# Substitutions in a nanobody designed against ChsH2

The target is the ChsH2 C-terminal OB-fold domain-containing protein from Actinomycetes.

Target sequence: MNSYPTVQRDDSSAAFYDAASRGELQLKADGSGGVWPPQASLDPGDPDVTLQPVIASGGGTLMSWSVVHQAPHPLLAGAVPYVSAVVELSEGPWLFVRLYGDVEQCAVGAKVHVRFDSTGSQDQPGEVVPVFELGAG

Starting nanobody (numbered sequentially along the chain): EVQLVESGGGLVQAGGSLRLSCAASGSLSLALMMRWYRQAPGKQRELVASIMRDGNPGYVDSVKGRFTISRDNAENTLYLQMNSLKPEDTAVYYCWDARDYSGSDHYWGQGTQVTVSS

Structure prediction before any mutation:
């Protein structure tokens, strides 16, 4: 499998990458048990309420995938071929992620589980990122 | 575009029950989350209950054990069964539907009045 490109955080993603460095996929929770993706900050039904961090189980199912053979940017030339996927987390949110595993096992509804990969190098470290693997974990 | 139409409101004595329905128009197979809200006179609108696409429900503490949210994905209908009603449950009840996780694609119903007399 080809390597993930180096990732660097910004101010709005710092908490997400802190959690990823601990092996945790951070999502957002509302006050009713609903769960939102990591980039959500406000509850759209209650915009005065700030969503709170919550840690995902890490399990989900495959909704769609695409094998990328031609890098969409020169920095990704070493990454191809790779699989991009939409997964539905068991908590409900859909994520657009890198998928690993035997592409011939991809099917709608296939079980997937989060894995945490380092990016960058020892001299120029990047963030740890969540990616997904085929299988229940 | 989605239209949400609530029904089932009315006048009921304390201790009674009502069942609210919210019928959604259009294709709702992608509704990610649905909720009931309520707004009493002179108060801010408040969350009552939420249900995810997979049927996982959530409730605020004031209604737990008395209200039950459910959804019928095939009929694109959201329900709220309200039991053991109290005068403080008097409000206009609204359904709400989110279609994406960015919060830009969500819809409100017009509301249905629930009045609980003592």
């Amino acid at each position: 499998m080809n390597s993930y490109p180096t990732v660097q955080r910004d101010d709005s993603s710092a908490a997400f990458y802190d959690a990823a460095s601990r092996g945790e996929l951070q999502l957002k929770a509302d006050g009713s048990g609903g769960v939102w993706p990591p980039q959500a900050s406000l509850d759209p039904g209650d915009p005065d309420v700030t969503l709170q961090p919550v840690i995902a189980s890490g399990g989900g199912t495959l909704m769609s995938w695409s094998v990328v053979h031609q890098a969409p940017h020169p920095l990704l030339a070493g990454a191809v071929p790779y699989v991009s996927a939409v997964v539905e987390l068991s908590e409900g949110p859909w994520l657009f992620v890198r998928l690993y595993g035997d592409v011939e096992q991809c099917a709608v509804g296939a079980k997937v589980h989060v894995r945490f990969d380092s990016t960058g190098s020892q001299d120029q470290p990047g963030e740890v990122v969540p990616v997904f693997e085929l299988g229940a974990g | 575009e989605v239209q949400l139409v609530e029904s089932g409101g009315g006048l009921v004595q304390a201790g009674g029950s009502l069942r609210l329905s919210c019928a959604a128009s259009g294709s709702l197979s992608l509704a990610l989350m649905m909720r009931w809200y309520r707004q009493a006179p002179g108060k801010q609108r408040e969350l009552v209950a939420s249900i995810m696409r997979d049927g996982n429900p959530g409730y605020v503490d004031s209604v737990k054990g008395r209200f039950t949210i459910s959804r019928d994905n095939a009929e694109n209908t959201l329900y709220l069964q309200m039991n053991s009603l109290k005068p403080e449950d008097t409000a206009v009840y609204y359904c709400w539907d989110a279609r994406d996780y960015s919060g830009s694609d969500h819809y409100w119903g017009q509301g249905t009045q629930v009045t609980v007399s003592s």

All structures and binding outcomes here are computed predictions, and none has been measured.

(1) The first mutant carries p.Gly58Asp in CDR2, where the glycine only grazes target Ser32. Predicted engagement of the target wanes relative to the starting design, which remains the parent, the design on which each new mutant is built. The mutant has no reliable pose. Its added negative charge may be unwelcome beside a target loop that already carries Asp30.

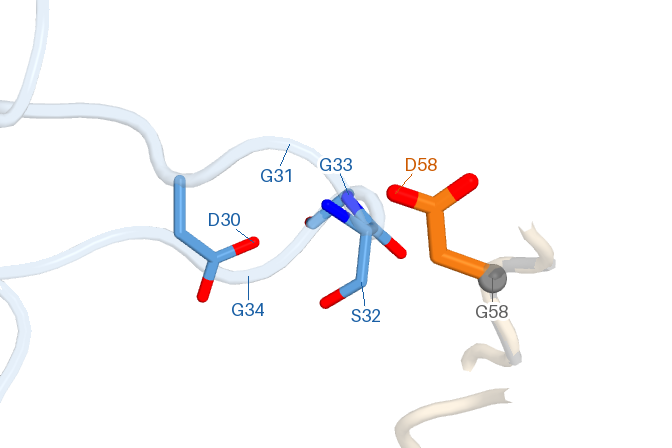
The p.Gly58Asp mutant laid onto the parent's pose near target Asp30 to Gly34, with the old residue in gray, the new one in orange and target residues in blue. In every panel, a dashed line is a polar contact in that particular model; only those that persist from model to model count as bonds in the text.

(2) In CDR3, p.His106Lys replaces a histidine that brushes target Pro44. The binder is predicted to hold the target less firmly, and the substitution is dropped. No dependable pose emerges, and so light an original contact does not explain the loss.

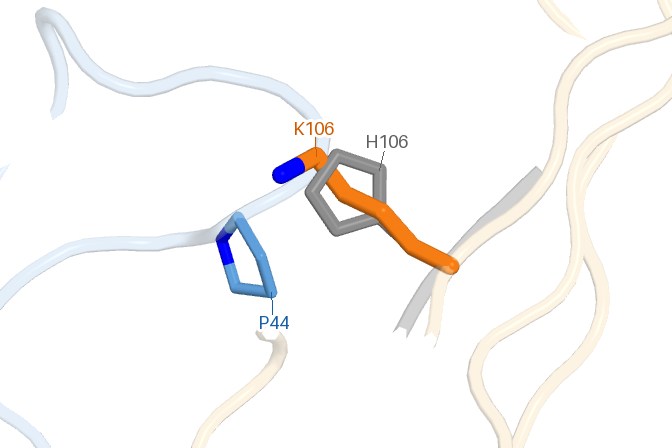
The p.His106Lys mutant superposed on the parent's pose, beside target Pro44.

(3) The substitution p.Arg53Pro alters a CDR2 arginine that forms a salt bridge with Glu88, on a target strand. It makes for a worse predicted binder, with no convincing placement on the target, and is not kept. Proline cannot pair with the glutamate, and it may also constrain the loop's backbone.

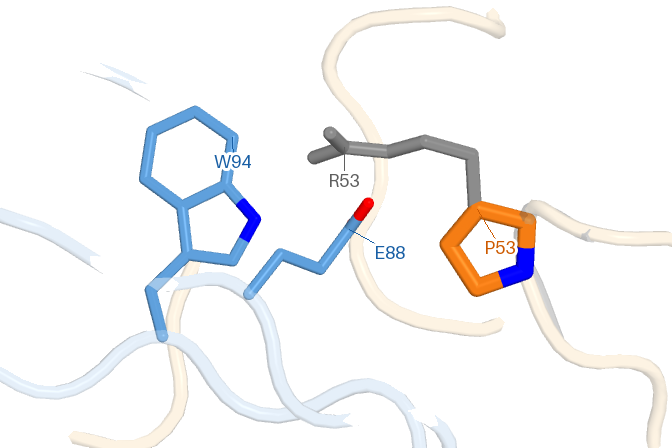
The p.Arg53Pro mutant overlaid on the parent's pose, with target Glu88 and Trp94.

(4) This mutant combines p.Arg35Asp/p.Tyr101Leu. Arg35 in CDR1 forms salt bridges with target Asp30, Asp43 and Asp46. Tyr101 in CDR3 lies against target Trp36, Pro37, Gly92 and Pro93 and hydrogen-bonds to the Gly92 backbone. Modelled engagement weakens, and the parent stands. The pose is uncertain. Placing an acid among acids and removing an aromatic ring are both plausible causes, which this pair cannot separate.

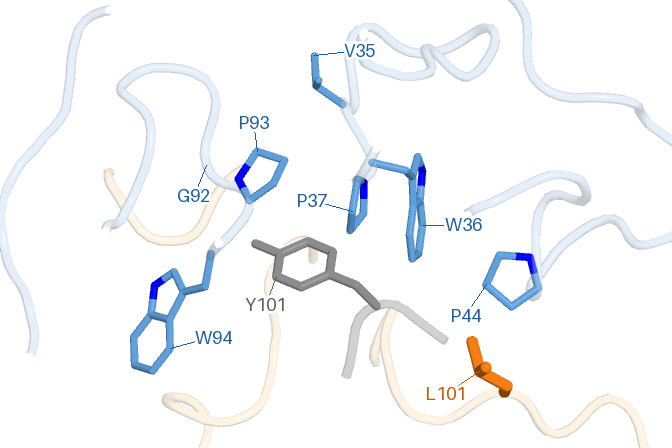
The p.Tyr101Leu substitution, with the mutant laid onto the parent's pose near target Trp36, Pro37, Gly92 and Pro93.

(5) With p.Arg35Met, the arginine that bridges the target's aspartates changes alone. The binder is expected to grip the target less firmly, so Arg35 stays. The mutant cannot be placed with confidence. Methionine is long and flexible but neutral, which suggests that this acidic cluster needs a positive charge as well as reach.

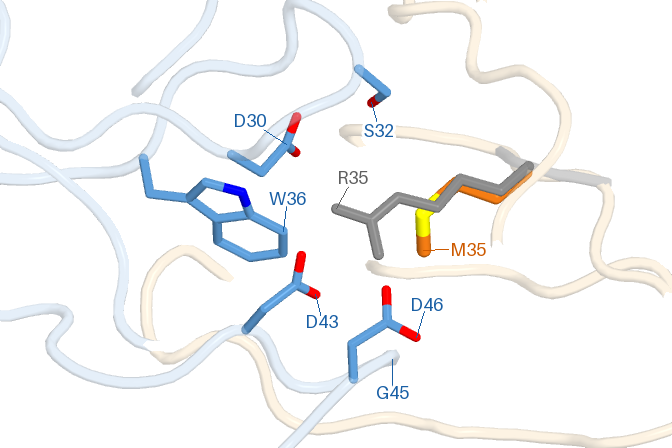
The p.Arg35Met mutant superposed on the parent's pose, among target Asp30, Asp43 and Asp46.

(6) The substitution p.Gly58Ala adds a methyl group where the binder skims target Ser32. The result is an essentially unchanged predicted binder, and the parent is retained. Ala58 rests against Ser32, so there appears to be room for a neutral side chain, although this small contact brings no evident benefit.

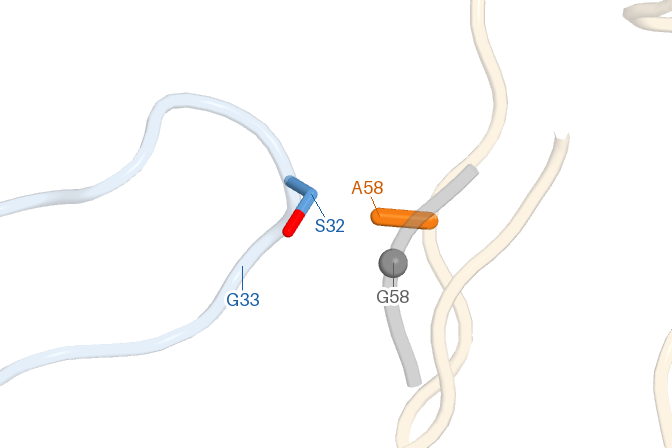
The p.Gly58Ala substitution beside target Ser32 and Gly33.

(7) In p.Arg53Leu, an aliphatic residue replaces the partner of target Glu88. Predicted engagement declines, and the mutant is set aside. It has no trustworthy pose. Leucine lacks proline's backbone restrictions yet also falls short, pointing to the lost salt bridge as the shared cause.

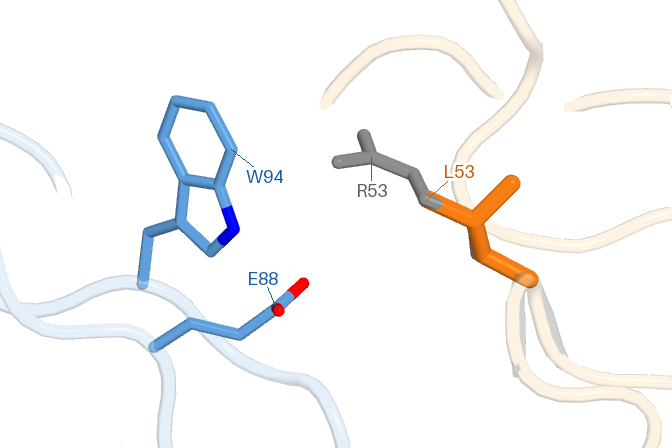
The p.Arg53Leu mutant overlaid on the parent's pose, near target Glu88 and Trp94.

(8) The pair p.Arg53Leu/p.His106Gly changes both the arginine paired with target Glu88 and the histidine at the edge of target Pro44. The modelled hold on the target loosens, and neither substitution is kept. The pose is again unresolved. Because p.Arg53Leu is unfavorable alone, the effect of Gly106 cannot be judged.

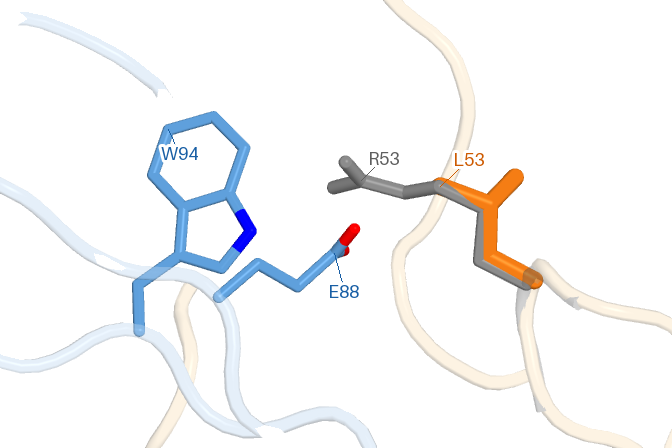
The p.Arg53Leu substitution of the double mutant, laid onto the parent's pose near target Glu88 and Trp94.

(9) In CDR2, p.Asp54Leu replaces an aspartate in marginal contact with target Ser90. It makes for a better predicted binder and becomes the parent. Leu54 packs against target Glu88, while binder Met52 gains contact with target Gly92 and binder Asn56 hydrogen-bonds to the backbone of target Ser90. Removing a negative charge near Glu88 probably relieves repulsion and lets the loop settle, with leucine supplying nonpolar surface.

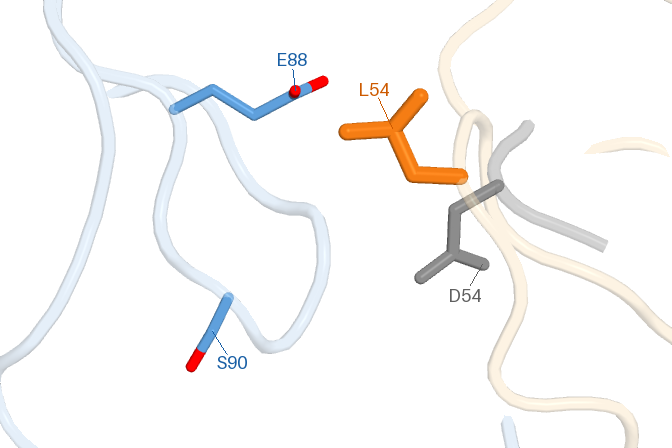
The p.Asp54Leu substitution with target Glu88 and Ser90.

(10) The next mutant carries p.Leu32Tyr/p.Tyr59Leu. Leu32 in CDR1 sits against target Trp94, and Tyr59 in CDR2 just reaches target Ser32. Predicted engagement persists at about the same level, and the pair is not adopted. Tyr32 hydrogen-bonds to the backbone of target Val35 and packs against target Trp36 and Pro93 in place of Trp94, while Leu59 makes no stable contact. The two changes may each be neutral or may offset one another.

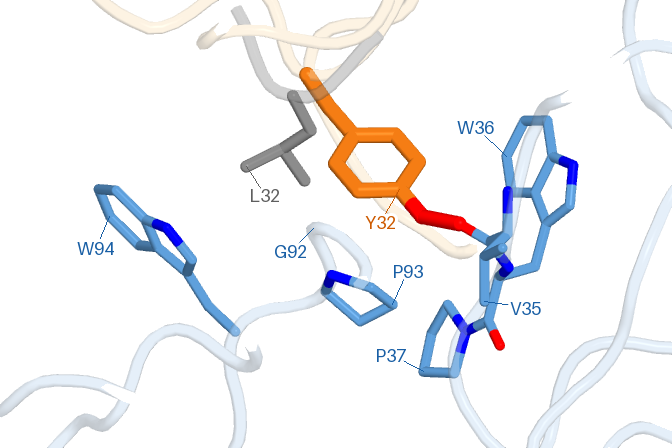
The p.Leu32Tyr substitution near target Val35, Trp36, Pro93 and Trp94.

(11) The substitution p.Arg35Gln puts an amide in place of the arginine, which in this parent pairs with target Asp30 and Asp43. The binder is predicted to hold the target far less firmly, and Arg35 is retained. No credible pose is found. Glutamine can donate hydrogen bonds but is shorter and uncharged, so polarity alone seems insufficient for the aspartate cluster.

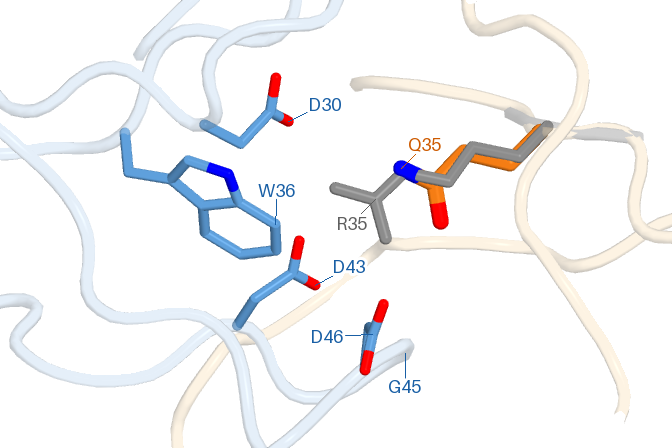
The p.Arg35Gln mutant superposed on the parent's pose, with target Asp30, Asp43 and Asp46.

(12) In CDR2, p.Ser50Arg lengthens a residue that lightly touches target Ser32 and Gly34. Predicted binding is much the same, and the parent stands. Arg50 packs against both residues and hydrogen-bonds to target Ser32 and the backbones of Ser32 and Gly33. Binder Tyr101 regains its bond to the target Gly92 backbone, and binder Trp108 meets target Gly45. The added contacts yield no net gain, perhaps because ordering and desolvating a long, charged side chain cancels their value.

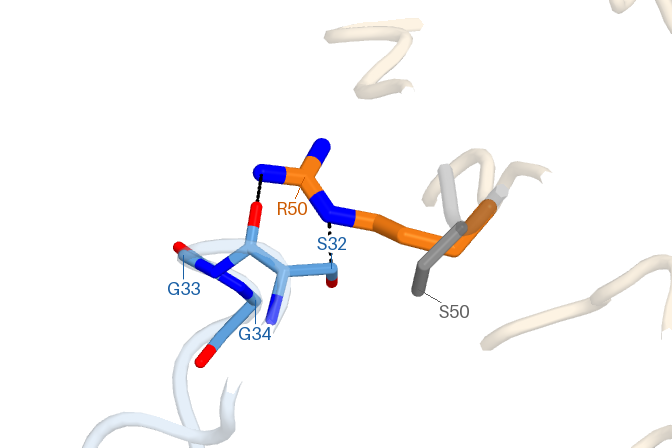
The p.Ser50Arg substitution beside target Ser32, Gly33 and Gly34.

(13) The substitution p.Tyr101Trp enlarges the CDR3 ring that, in this parent, lies against target Pro37 and Pro93. Predicted engagement intensifies, and this mutant becomes the parent. Trp101 covers target Trp36, Gly92 and Trp94 as well as both prolines. Binder Ser50 gains a hydrogen bond to target Ser32, while binder Tyr37 loses one to the target Gly45 backbone. The broader indole probably fits this largely nonpolar patch better, since proline and tryptophan rings both pack well against aromatic faces.

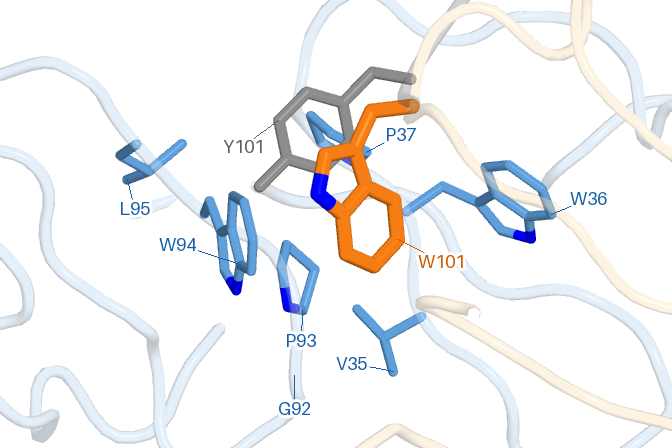
The p.Tyr101Trp substitution among target Trp36, Pro37, Gly92, Pro93 and Trp94.

(14) With p.Gly58Ser, a small polar side chain enters the position that skims target Ser32. The binder is expected to hold the target about as firmly, and the substitution is not carried forward. Ser58 hydrogen-bonds to the backbone of target Ser32, and binder Met33 gains contact with target Gly34, but binder Ser50 loses its bond to Ser32. One hydrogen bond seems simply to replace another.

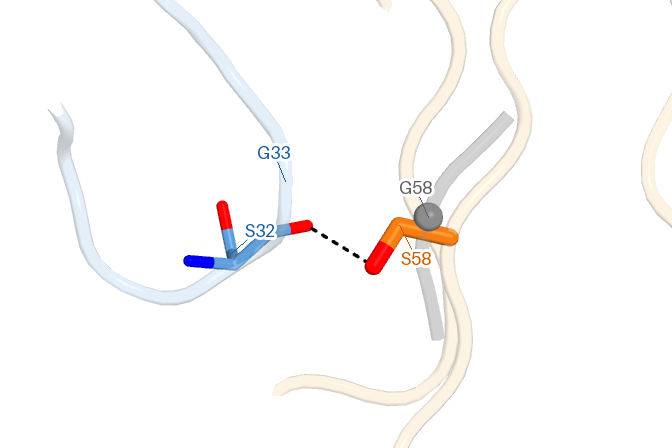
The p.Gly58Ser substitution next to target Ser32 and Gly33.

(15) The pair p.Gly58Phe/p.Asp105Lys alters the same glycine near target Ser32 and a CDR3 aspartate that has no persistent target contact. It makes for a better predicted binder, and both substitutions enter the parent. Phe58 lies over target Ser32 and Gly33, whereas Lys105 stays free of stable contacts. Binder Met33 and Leu54 pack against target Gly34 and Glu88, respectively, and binder Tyr37 exchanges packing on target Gly45 for a hydrogen bond to its backbone. The hydrogen bonds from binder Ser50 and Asn56 are lost. The ring may usefully cover an exposed stretch of backbone, and the charge reversal may suit the acidic target at a distance, but neither can be credited alone.

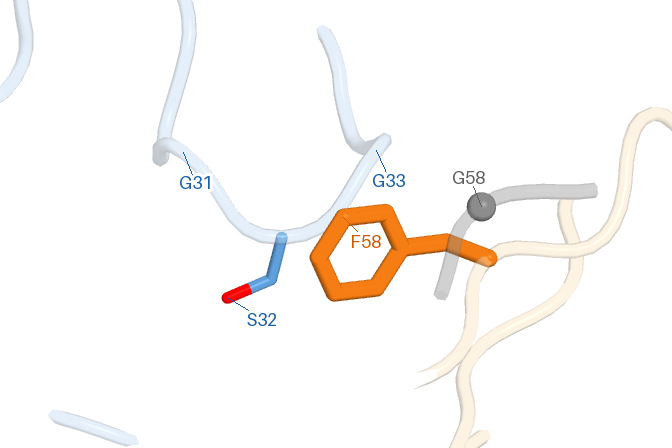
The p.Gly58Phe substitution with target Gly31, Ser32 and Gly33.

(16) This mutant introduces p.Arg53Leu into the current parent, where the arginine still pairs with target Glu88. Predicted engagement falls sharply, and Arg53 stays. Leu53 makes no lasting target contact, and neighboring Leu54 loses its packing against target Ser90. The salt bridge appears to anchor this part of CDR2, and the gains elsewhere do not replace it.

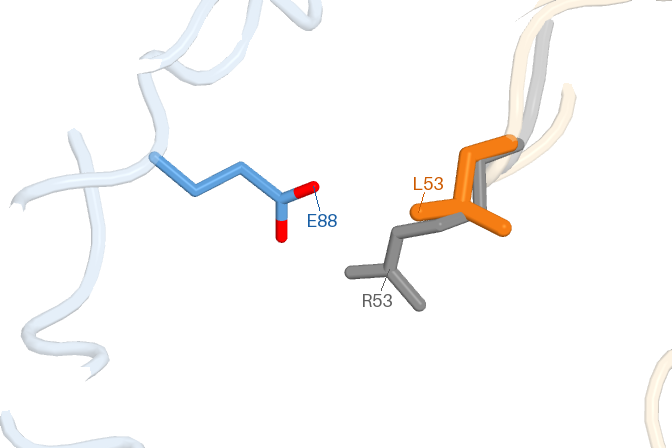
The p.Arg53Leu substitution beside target Glu88.

(17) In p.Arg53Leu/p.Trp96Tyr, the partner of target Glu88 changes together with a CDR3 tryptophan that packs against target Trp36, Pro44 and Gly45. The binder is predicted to hold the target much less firmly, and the parent is kept. The mutant has no reliable pose. The smaller ring might cover less surface, but p.Arg53Leu alone causes a large decline, so the contribution of Tyr96 is unknown.

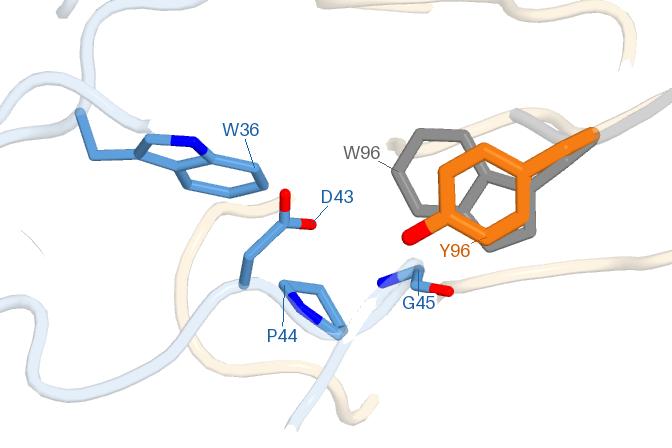
The p.Trp96Tyr substitution, with the mutant overlaid on the parent's pose near target Trp36, Pro44 and Gly45.

(18) The substitution p.Trp101Tyr restores the original residue where tryptophan spans target Trp36, Pro37, Gly92, Pro93 and Trp94. It makes for a worse predicted binder and is not adopted. Tyr101 keeps Trp36 and both prolines but no longer packs against Gly92 or Trp94. Binder Tyr37 regains packing on target Gly45, and binder Leu47 loses target Ser32. The result mirrors mutant 13 and supports the inference that this patch favors the larger ring.

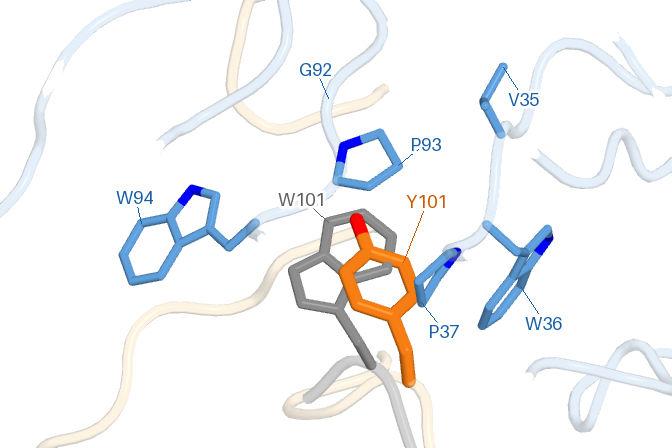
The p.Trp101Tyr substitution among target Trp36, Pro37, Gly92, Pro93 and Trp94.

The best design overall is mutant 15, which carries p.Asp54Leu/p.Gly58Phe/p.Tyr101Trp/p.Asp105Lys. It is predicted to bind far better than the starting nanobody, although its modelled interface is only moderately confident.

Final sequence: EVQLVESGGGLVQAGGSLRLSCAASGSLSLALMMRWYRQAPGKQRELVASIMRLGNPFYVDSVKGRFTISRDNAENTLYLQMNSLKPEDTAVYYCWDARDWSGSKHYWGQGTQVTVSS

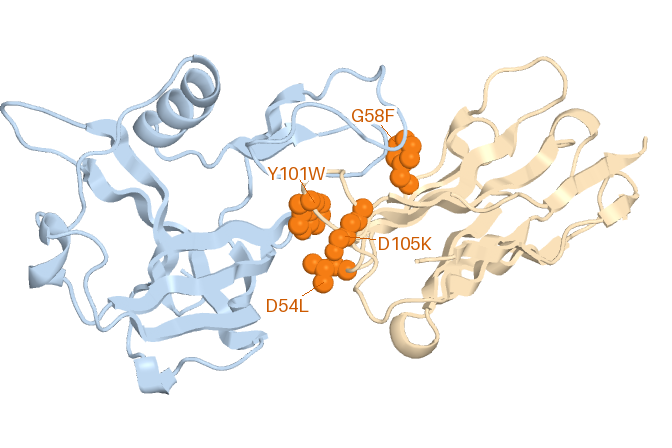
The whole final complex, with the target in pale blue, the binder in pale orange and side chains that differ from the start as orange spheres.

For this target, the predictions favor two positively charged anchors: binder Arg35 among target Asp30, Asp43 and Asp46, and binder Arg53 against target Glu88. They also favor a large aromatic residue at binder position 101, where tryptophan spans the patch from target Trp36 and Pro37 to Gly92, Pro93 and Trp94. Nonpolar leucine is preferred to aspartate at binder position 54, beside target Glu88 and Ser90. Binder position 58 accepts neutral side chains against target Ser32, with phenylalanine favored only as tested, together with Lys105.

Binder Tyr37, Trp96, His106 and Trp108 meet the target loop from Pro44 to Asp46, and binder Leu32, Met33 and Leu47 add packing nearby, although the best side chains at these positions are not established. The predictions argue against replacing either anchoring arginine with an uncharged residue, placing aspartate at binder position 54 or 58, shrinking Trp101 or putting lysine at position 106. Extra hydrogen bonds to the target's Ser32 loop bring no predicted gain by themselves.